# Side-chain substitutions in a minibinder against AcpXL

The target is AcpXL, an acyl carrier protein from Xanthomonadaceae. Proteins of this family carry acyl chains between enzymes during lipid synthesis.

Target sequence: MTPSIESQIHSIVAKHGEIDPARLTPDAKLQDLGVDSLEAIEILFDIEEHFDITFPQRDPNLDDGSLGKLVQAVEDALAAKAAAGAAQPAH

Starting sequence of the 90-residue minibinder: SLEEKERRLQRRVARVFIDLLRDFRREGRSRPPLEEVMRELERRLEENGIDVENFRSEDVVFEDPEDAEIVKRRIMADMEARYEFVLRLR

Predicted structure:
Amino acid sequence: MTPSIESQIHSIVAKHGEIDPARLTPDAKLQDLGVDSLEAIEILFDIEEHFDITFPQRDPNLDDGSLGKLVQAVEDALAAKAAAGAAQPAH
Amino acid sequence: SLEEKERRLQRRVARVFIDLLRDFRREGRSRPPLEEVMRELERRLEENGIDVENFRSEDVVFEDPEDAEIVKRRIMADMEARYEFVLRLR
Repeated sequence: MTPSIESQIHSIVAKHGEIDPARLTPDAKLQDLGVDSLEAIEILFDIEEHFDITFPQRDPNLDDGSLGKLVQAVEDALAAKAAAGAAQPAH
Repeated sequence: SLEEKERRLQRRVARVFIDLLRDFRREGRSRPPLEEVMRELERRLEENGIDVENFRSEDVVFEDPEDAEIVKRRIMADMEARYEFVLRLR
């Protein structure tokens, strides 16, 4: 059984620091969890590599920095990737 | 597919980009000018086997040169946007 998207994202975020699992809530923001600017961009790239996606250049979900919005951004990117694959067979 | 080629190149560019930002930080320069960052990125991409002029690598080549140019612009703009995001977070 594949871990949830949220659980996988939490694991990636936790690698960049000793973060109390109880603090990994949807409202938690990366900066409040002690993640600095470089670590934040590393986390985003690690997520993209892990899920084999690319976030939109100006994704408003990423401006918030909260874990819940980050999960949403990944779900949206996965949906876009799946739709692009389906569109090719359609035409 | 074109999307798969773009994702693979983006991953390689992103790794080079992260490494160069780490190097600047180690040198005590956590906020170098964007122009310097992008110049260094291109230099390092060449060192890592990515032909920046034609935007191709050993295992990723675009059949249409116009696609290569579009993907190049999109990936480089993505790196610029992420650097601006880094600067915003302090």

The site is largely helical. The target's Leu38, Ile41, Leu44 and Phe45 form a hydrophobic patch, bordered by its acidic Asp36, Glu42, Glu48, Asp52 and Asp63. The binder faces this surface with helices 1 and 3.

Each variant is made from the best design so far and compared with it. All structures and binding effects described here are computed, and experiments would be needed to confirm them.

## E3H/R22N/M79W

E3H and R22N in helix 1, combined with M79W in helix 3, are predicted to be deleterious. In the starting binder, Arg22 forms a salt bridge with the target's Glu42, Met79 rests against the target's Phe45, and Glu3 is peripheral.

Asparagine cannot supply the charge, and tryptophan may be too bulky. However, the variant cannot be placed reliably on the target, and no single substitution can be blamed. The starting design is retained.

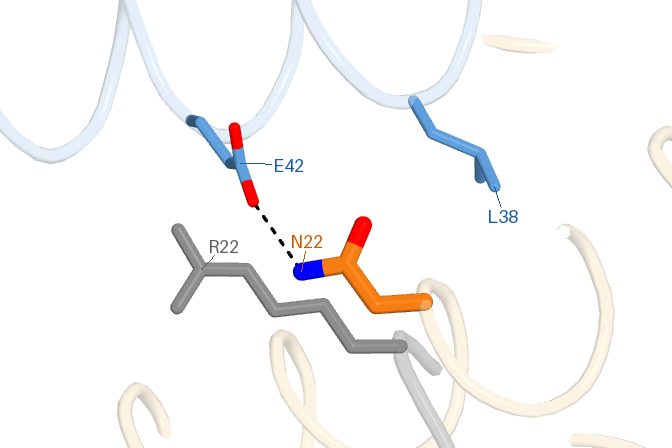
R22N near target Leu38 and Glu42, with the old side chain in gray, the new one in orange and the target's residues in blue. Throughout, dashed lines are the polar contacts of just the one model drawn; the discussion ignores those that don't recur across predictions.

## R11K/R82L/Y83N

With R11K in helix 1 and R82L/Y83N in helix 3, predicted affinity decreases. The binder's Arg11 originally pairs with target Asp52 and hydrogen-bonds to the target backbone at Glu48 and Ile53. Binder Arg82 lies against target Ile41 and Phe45 while pairing with Glu48; binder Tyr83 only grazes the patch.

Losing the arginines' interactions is a plausible cause, although the modelled binding arrangement is too uncertain to confirm it. None of these substitutions is kept.

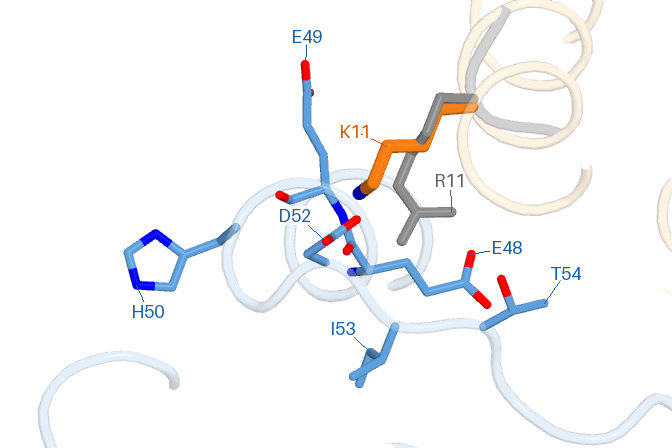
R11K, with the variant superimposed on the earlier design's pose, beside target Glu48, Glu49, Asp52 and Ile53.

## V86Y

V86Y, in helix 3, is predicted to be beneficial. Valine contacts the target's Ser37 and Ile41, with a backbone hydrogen bond to Ser37. Tyrosine lacks that bond but touches both residues and also reaches target Leu38. Nearby, binder Phe85 gains contact with target Ile41.

The larger ring probably helps by covering more of the hydrophobic patch. V86Y is carried forward.

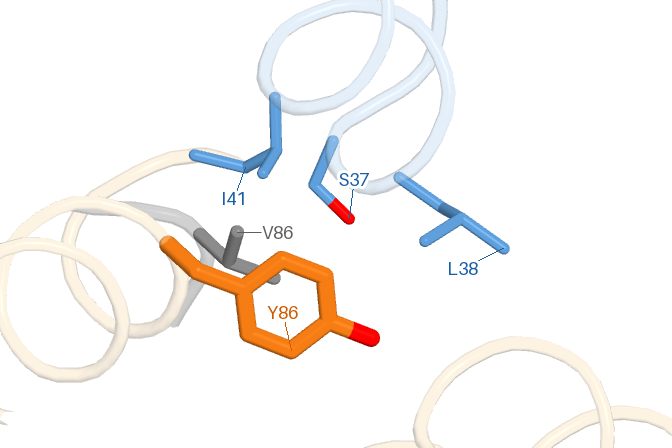
V86Y with the target's Ser37, Leu38 and Ile41.

## F85L

Predicted affinity increases with F85L, at the adjacent position in helix 3. Phenylalanine sits against the target's Ile41, Leu44 and Leu62, whereas leucine meets Ile41 and Asp63. Elsewhere, binder Ile18 reaches target Ile41, and binder Asp78 gains a hydrogen bond to target Gln57.

A smaller hydrophobic side chain may let both helices settle more snugly, so it pays to look beyond the substituted residue. This variant becomes the best design so far.

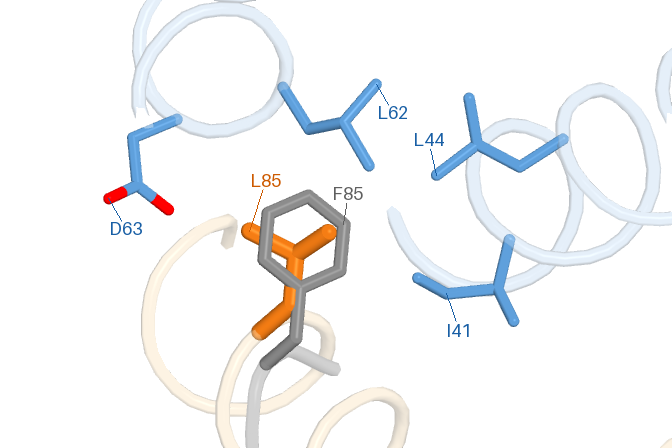
F85L among target Ile41, Leu44, Leu62 and Asp63.

## R82F

The helix 3 substitution R82F is predicted to be neutral. Arginine contacts the target's Phe45, forms a salt bridge with Glu48 and hydrogen-bonds to the backbone of Phe55. Phenylalanine instead nestles against target Ile41, Leu44 and Phe45. Binder Asp78 loses its bond to target Gln57 and ends up near the like charge of target Glu48.

Added hydrophobic contact appears to offset the polar losses. Arg82 stays in the binder.

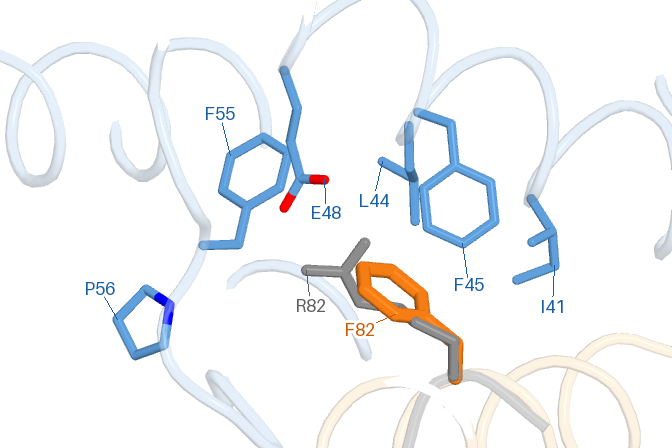
R82F beside target Ile41, Leu44, Phe45, Glu48 and Phe55.

## R25V

In helix 1, R25V leaves predicted affinity essentially unchanged. Arginine pairs with the target's Asp36 and leans on Leu38; valine gives up the salt bridge and only brushes Leu38.

This ion pair may contribute little overall, as often happens when water can solvate both charges well. The substitution is not adopted.

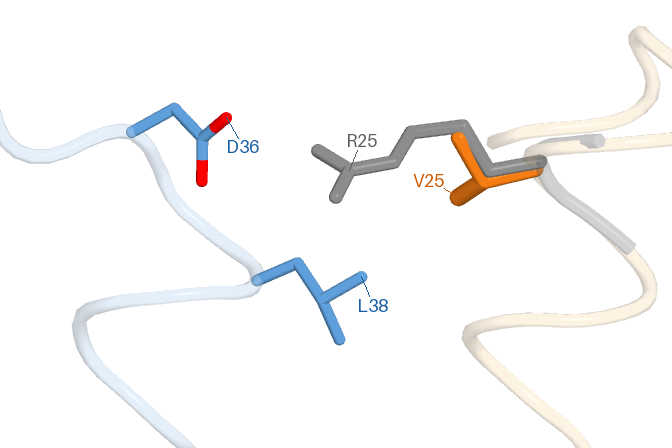
R25V with target Asp36 and Leu38.

## A81R

A81R, in helix 3, is predicted to be deleterious. Alanine fits against the target's Gln57, and arginine keeps that contact while adding a hydrogen bond to its backbone. However, binder Asp78 loses its hydrogen bond to target Gln57, binder Glu84 its salt bridge with target Arg58, and binder Leu85 its contact with target Asp63.

Accommodating the long side chain seems to cost more than the new bond returns. The binder keeps Ala81.

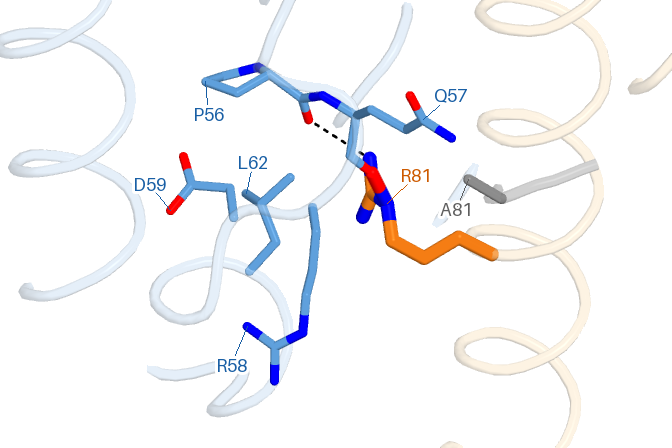
A81R alongside target Pro56, Gln57, Arg58, Asp59 and Leu62.

## R90Q

At the binder's C-terminus, R90Q increases predicted affinity. Both arginine and glutamine make only glancing contact with the target's Ser37, so the contacts do not explain the gain from this uncharged, polar residue. Gln90 joins Leu85 and Tyr86 in the best design so far.

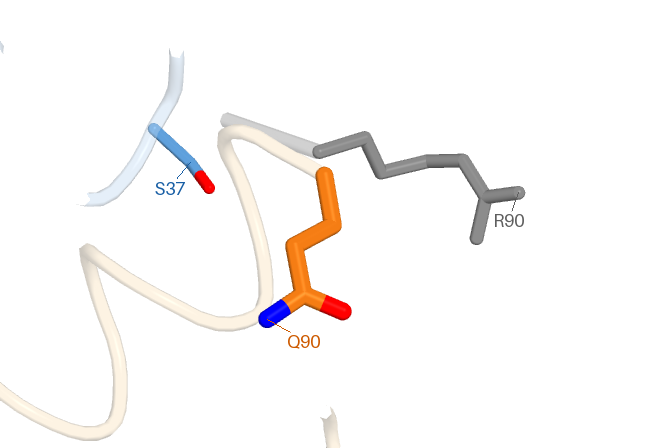
R90Q near the target's Ser37.

## Q90V

Predicted affinity decreases sharply with Q90V at the same terminal position. Valine sits more firmly against the target's Ser37 than glutamine does, but binder Leu85 loses contact with target Asp63.

A branched, nonpolar residue here may shift the end of helix 3, although these small contact changes hardly account for so large an effect. The binder retains Gln90.

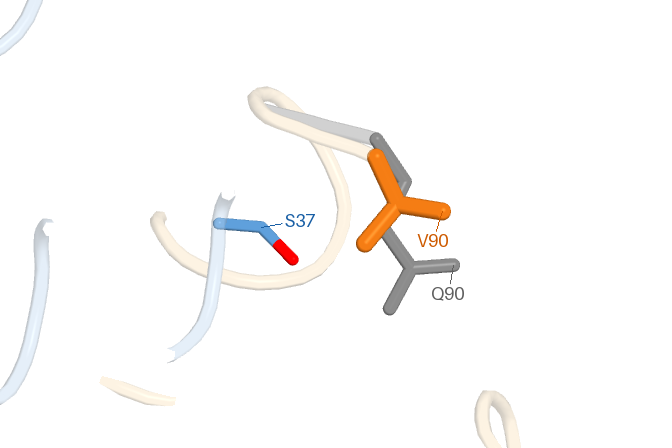
Q90V next to the target's Ser37.

## I18V

I18V, in helix 1, is predicted to have a neutral effect. Isoleucine touches the target's Ile41, Glu42 and Phe45. Valine, one carbon smaller, no longer reaches Ile41 but preserves the other contacts.

The position apparently tolerates modest trimming when a branched hydrophobic group remains. With no predicted gain, the binder keeps Ile18.

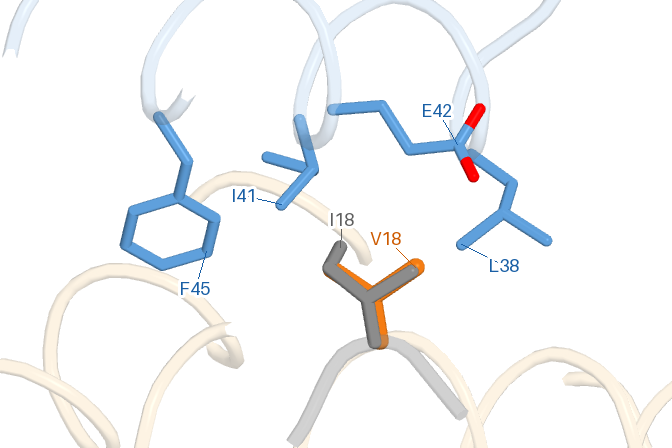
I18V facing target Leu38, Ile41, Glu42 and Phe45.

## L89M

Near the end of helix 3, L89M makes no appreciable difference to predicted affinity. Leucine rests on the target's Ser37, and the longer methionine also reaches Ala40.

The extra contact may be too small to matter, or may be offset by the cost of ordering a flexible side chain. Leucine remains in place.

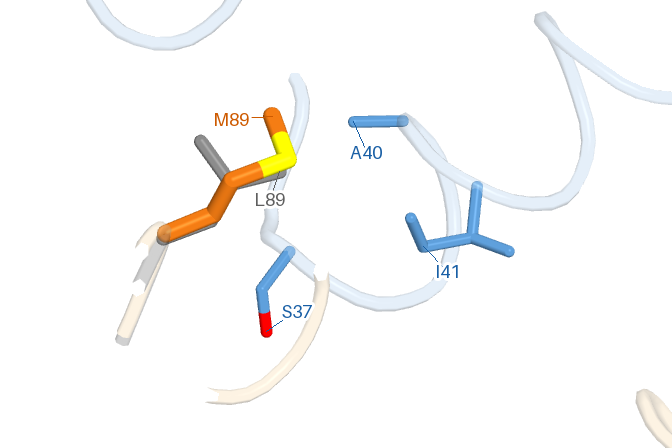
L89M with target Ser37, Ala40 and Ile41.

## R82Q

R82Q, in helix 3, is predicted to be deleterious. Glutamine preserves arginine's contact with the target's Phe45 but cannot form the salt bridge to Glu48. Binder Leu85 also parts from target Asp63, while binder Ile18 gains contact with target Leu38.

Phenylalanine lost the same salt bridge without a net penalty, which suggests that glutamine offers too little hydrophobic surface to compensate. The variant is set aside.

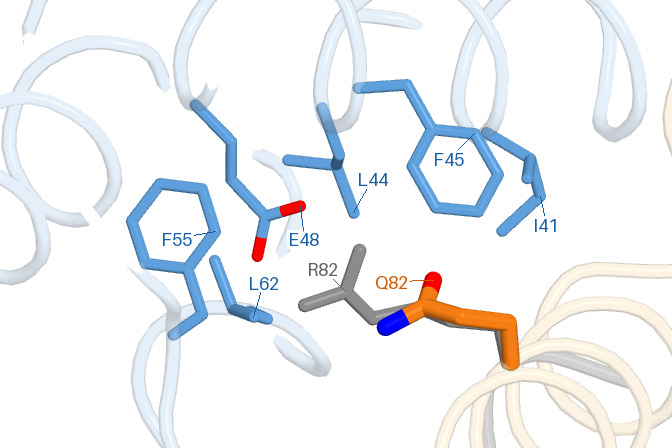
R82Q near target Ile41, Leu44, Phe45 and Glu48.

## A14L/I18A/R22A

Combining A14L, I18A and R22A along one face of helix 1 is predicted to be strongly deleterious. Binder Leu14 touches target Phe45, as alanine did. The new alanines, however, scarcely reach the target's Leu38: position 18 loses its packing against target Ile41, Glu42 and Phe45, and position 22 loses its salt bridge to Glu42. The binder's Arg7, Arg11 and Phe17 also lose packing against target Asp52, Glu49 and Phe45, respectively.

Helix 1 seems to loosen along its length, but the effects of added and removed bulk cannot be separated. All three substitutions are dropped.

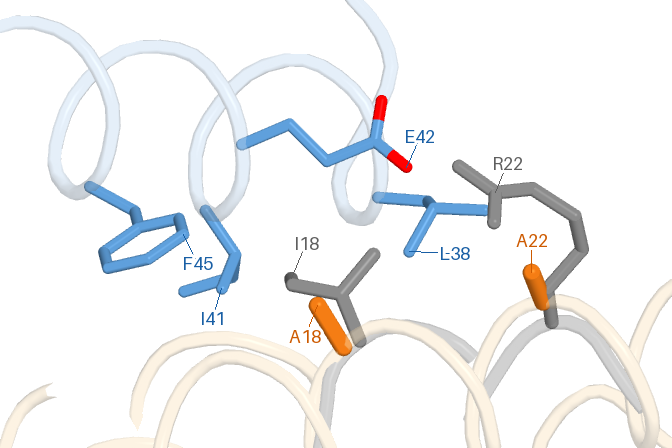
I18A and R22A opposite target Leu38, Ile41, Glu42 and Phe45.

## R25Y

With R25Y in helix 1, predicted affinity decreases. Tyrosine maintains contact with the target's Leu38 but forfeits the salt bridge to Asp36, and binder Arg7 no longer packs against target Asp52.

Because valine lost the same salt bridge and was neutral, charge alone is an unlikely explanation. The rigid ring may instead alter how the helix sits. The binder keeps Arg25.

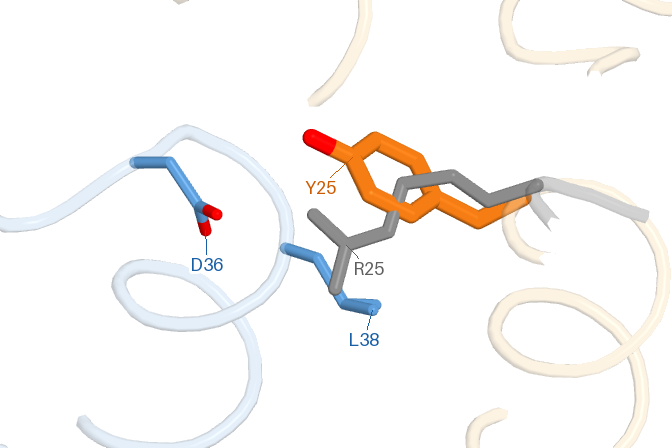
R25Y beside target Asp36 and Leu38.

## R82E

The charge reversal R82E, in helix 3, decreases predicted affinity. Glutamate still touches the target's Phe45, but the salt bridge with Glu48 disappears, as does the contact between binder Leu85 and target Asp63.

Like glutamine, glutamate probably lacks the hydrophobic surface to make up for the lost pairing, and its charge is poorly suited to an acidic neighborhood. Arginine is retained.

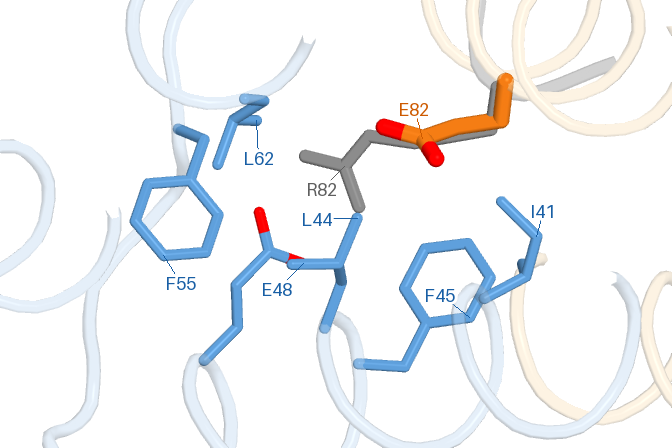
R82E near target Leu44, Phe45, Glu48 and Phe55.

## N54G

N54G, in a binder loop, is predicted to be neutral. Neither asparagine nor glycine makes a persistent contact with the target, and any added backbone flexibility appears to matter little at the interface. The best design so far is unchanged.

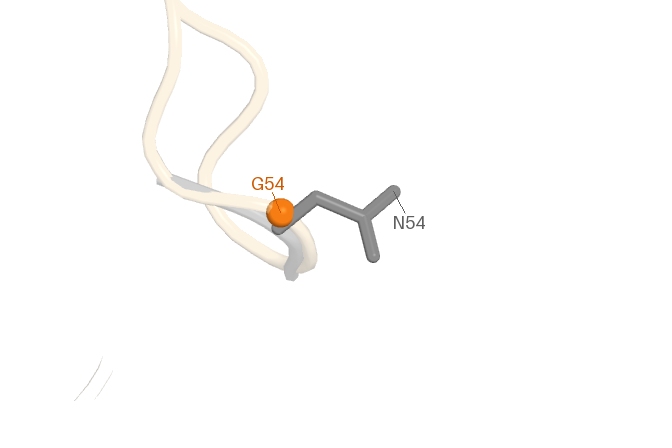
N54G, with no target residue close enough to be shown.

## E3D/Q10R/R74I

E3D and Q10R in helix 1, together with R74I in helix 3, are predicted to be beneficial. Binder Gln10 only skims the target's Phe45 and Glu48, whereas Arg10 forms a salt bridge with Glu48. Binder position 3 has no stable target contact before or after, and position 74 remains at the fringe of target Gln57.

The new salt bridge is a plausible contributor, but no variant isolates it, so the gain belongs to the combination. All three substitutions are carried forward.

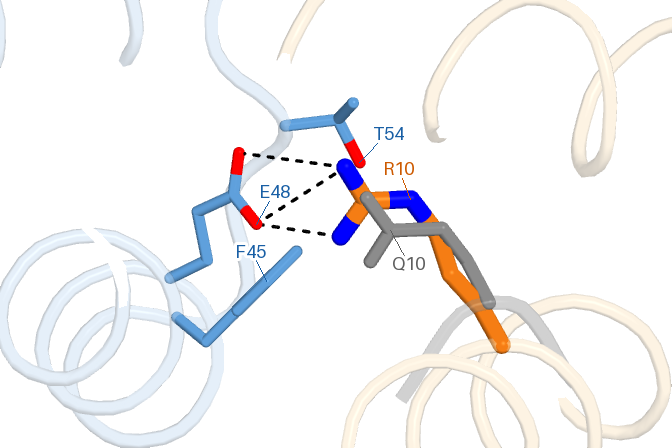
Q10R with target Phe45, Glu48 and Thr54.

## E3D/Q10R/R74I/F85L/V86Y/R90Q

The best design overall carries these six substitutions. Its predicted affinity is far higher than that of the starting design, and its interface is modelled with confidence.

Final sequence: SLDEKERRLRRRVARVFIDLLRDFRREGRSRPPLEEVMRELERRLEENGIDVENFRSEDVVFEDPEDAEIVKRIIMADMEARYELYLRLQ

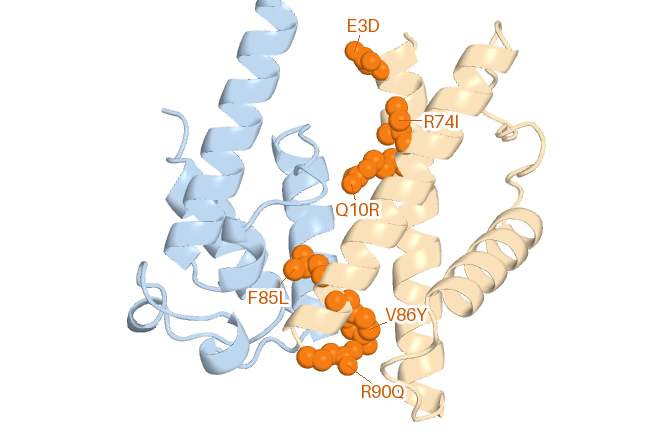
The whole final complex, with the target in pale blue, the binder in pale orange and side chains that differ from the start as orange spheres.

## What this target wants from a binder

The predictions favor broad, well-fitted coverage of the hydrophobic patch. The binder's Ala14, Phe17, Ile18 and Met79 gather around target Phe45, while binder Leu21 covers target Leu38. On helix 3, tyrosine is preferred to valine at position 86, and leucine to phenylalanine at 85. Binder position 18 accepts isoleucine or valine.

Around the patch, the favored design matches the target's acidic residues with arginines: binder Arg7 with Asp52, Arg11 with Glu49, Arg22 with Glu42, Arg88 with Asp63, and both Arg10 and Arg82 with Glu48. Not every charge is essential. Binder position 82 does about equally well with arginine's salt bridge or phenylalanine's packing, and position 25 tolerates valine. Alanine is favored at binder position 81, and glutamine at 90.

The predictions argue against giving the binder glutamine or glutamate at 82, arginine at 81 or tyrosine at 25, and against the combinations E3H/R22N/M79W and R11K/R82L/Y83N. The largest predicted penalties come from Q90V and A14L/I18A/R22A. Several unfavorable variants share the loss of contact between binder Leu85 and target Asp63, which suggests weighing each new contact against what it disturbs elsewhere.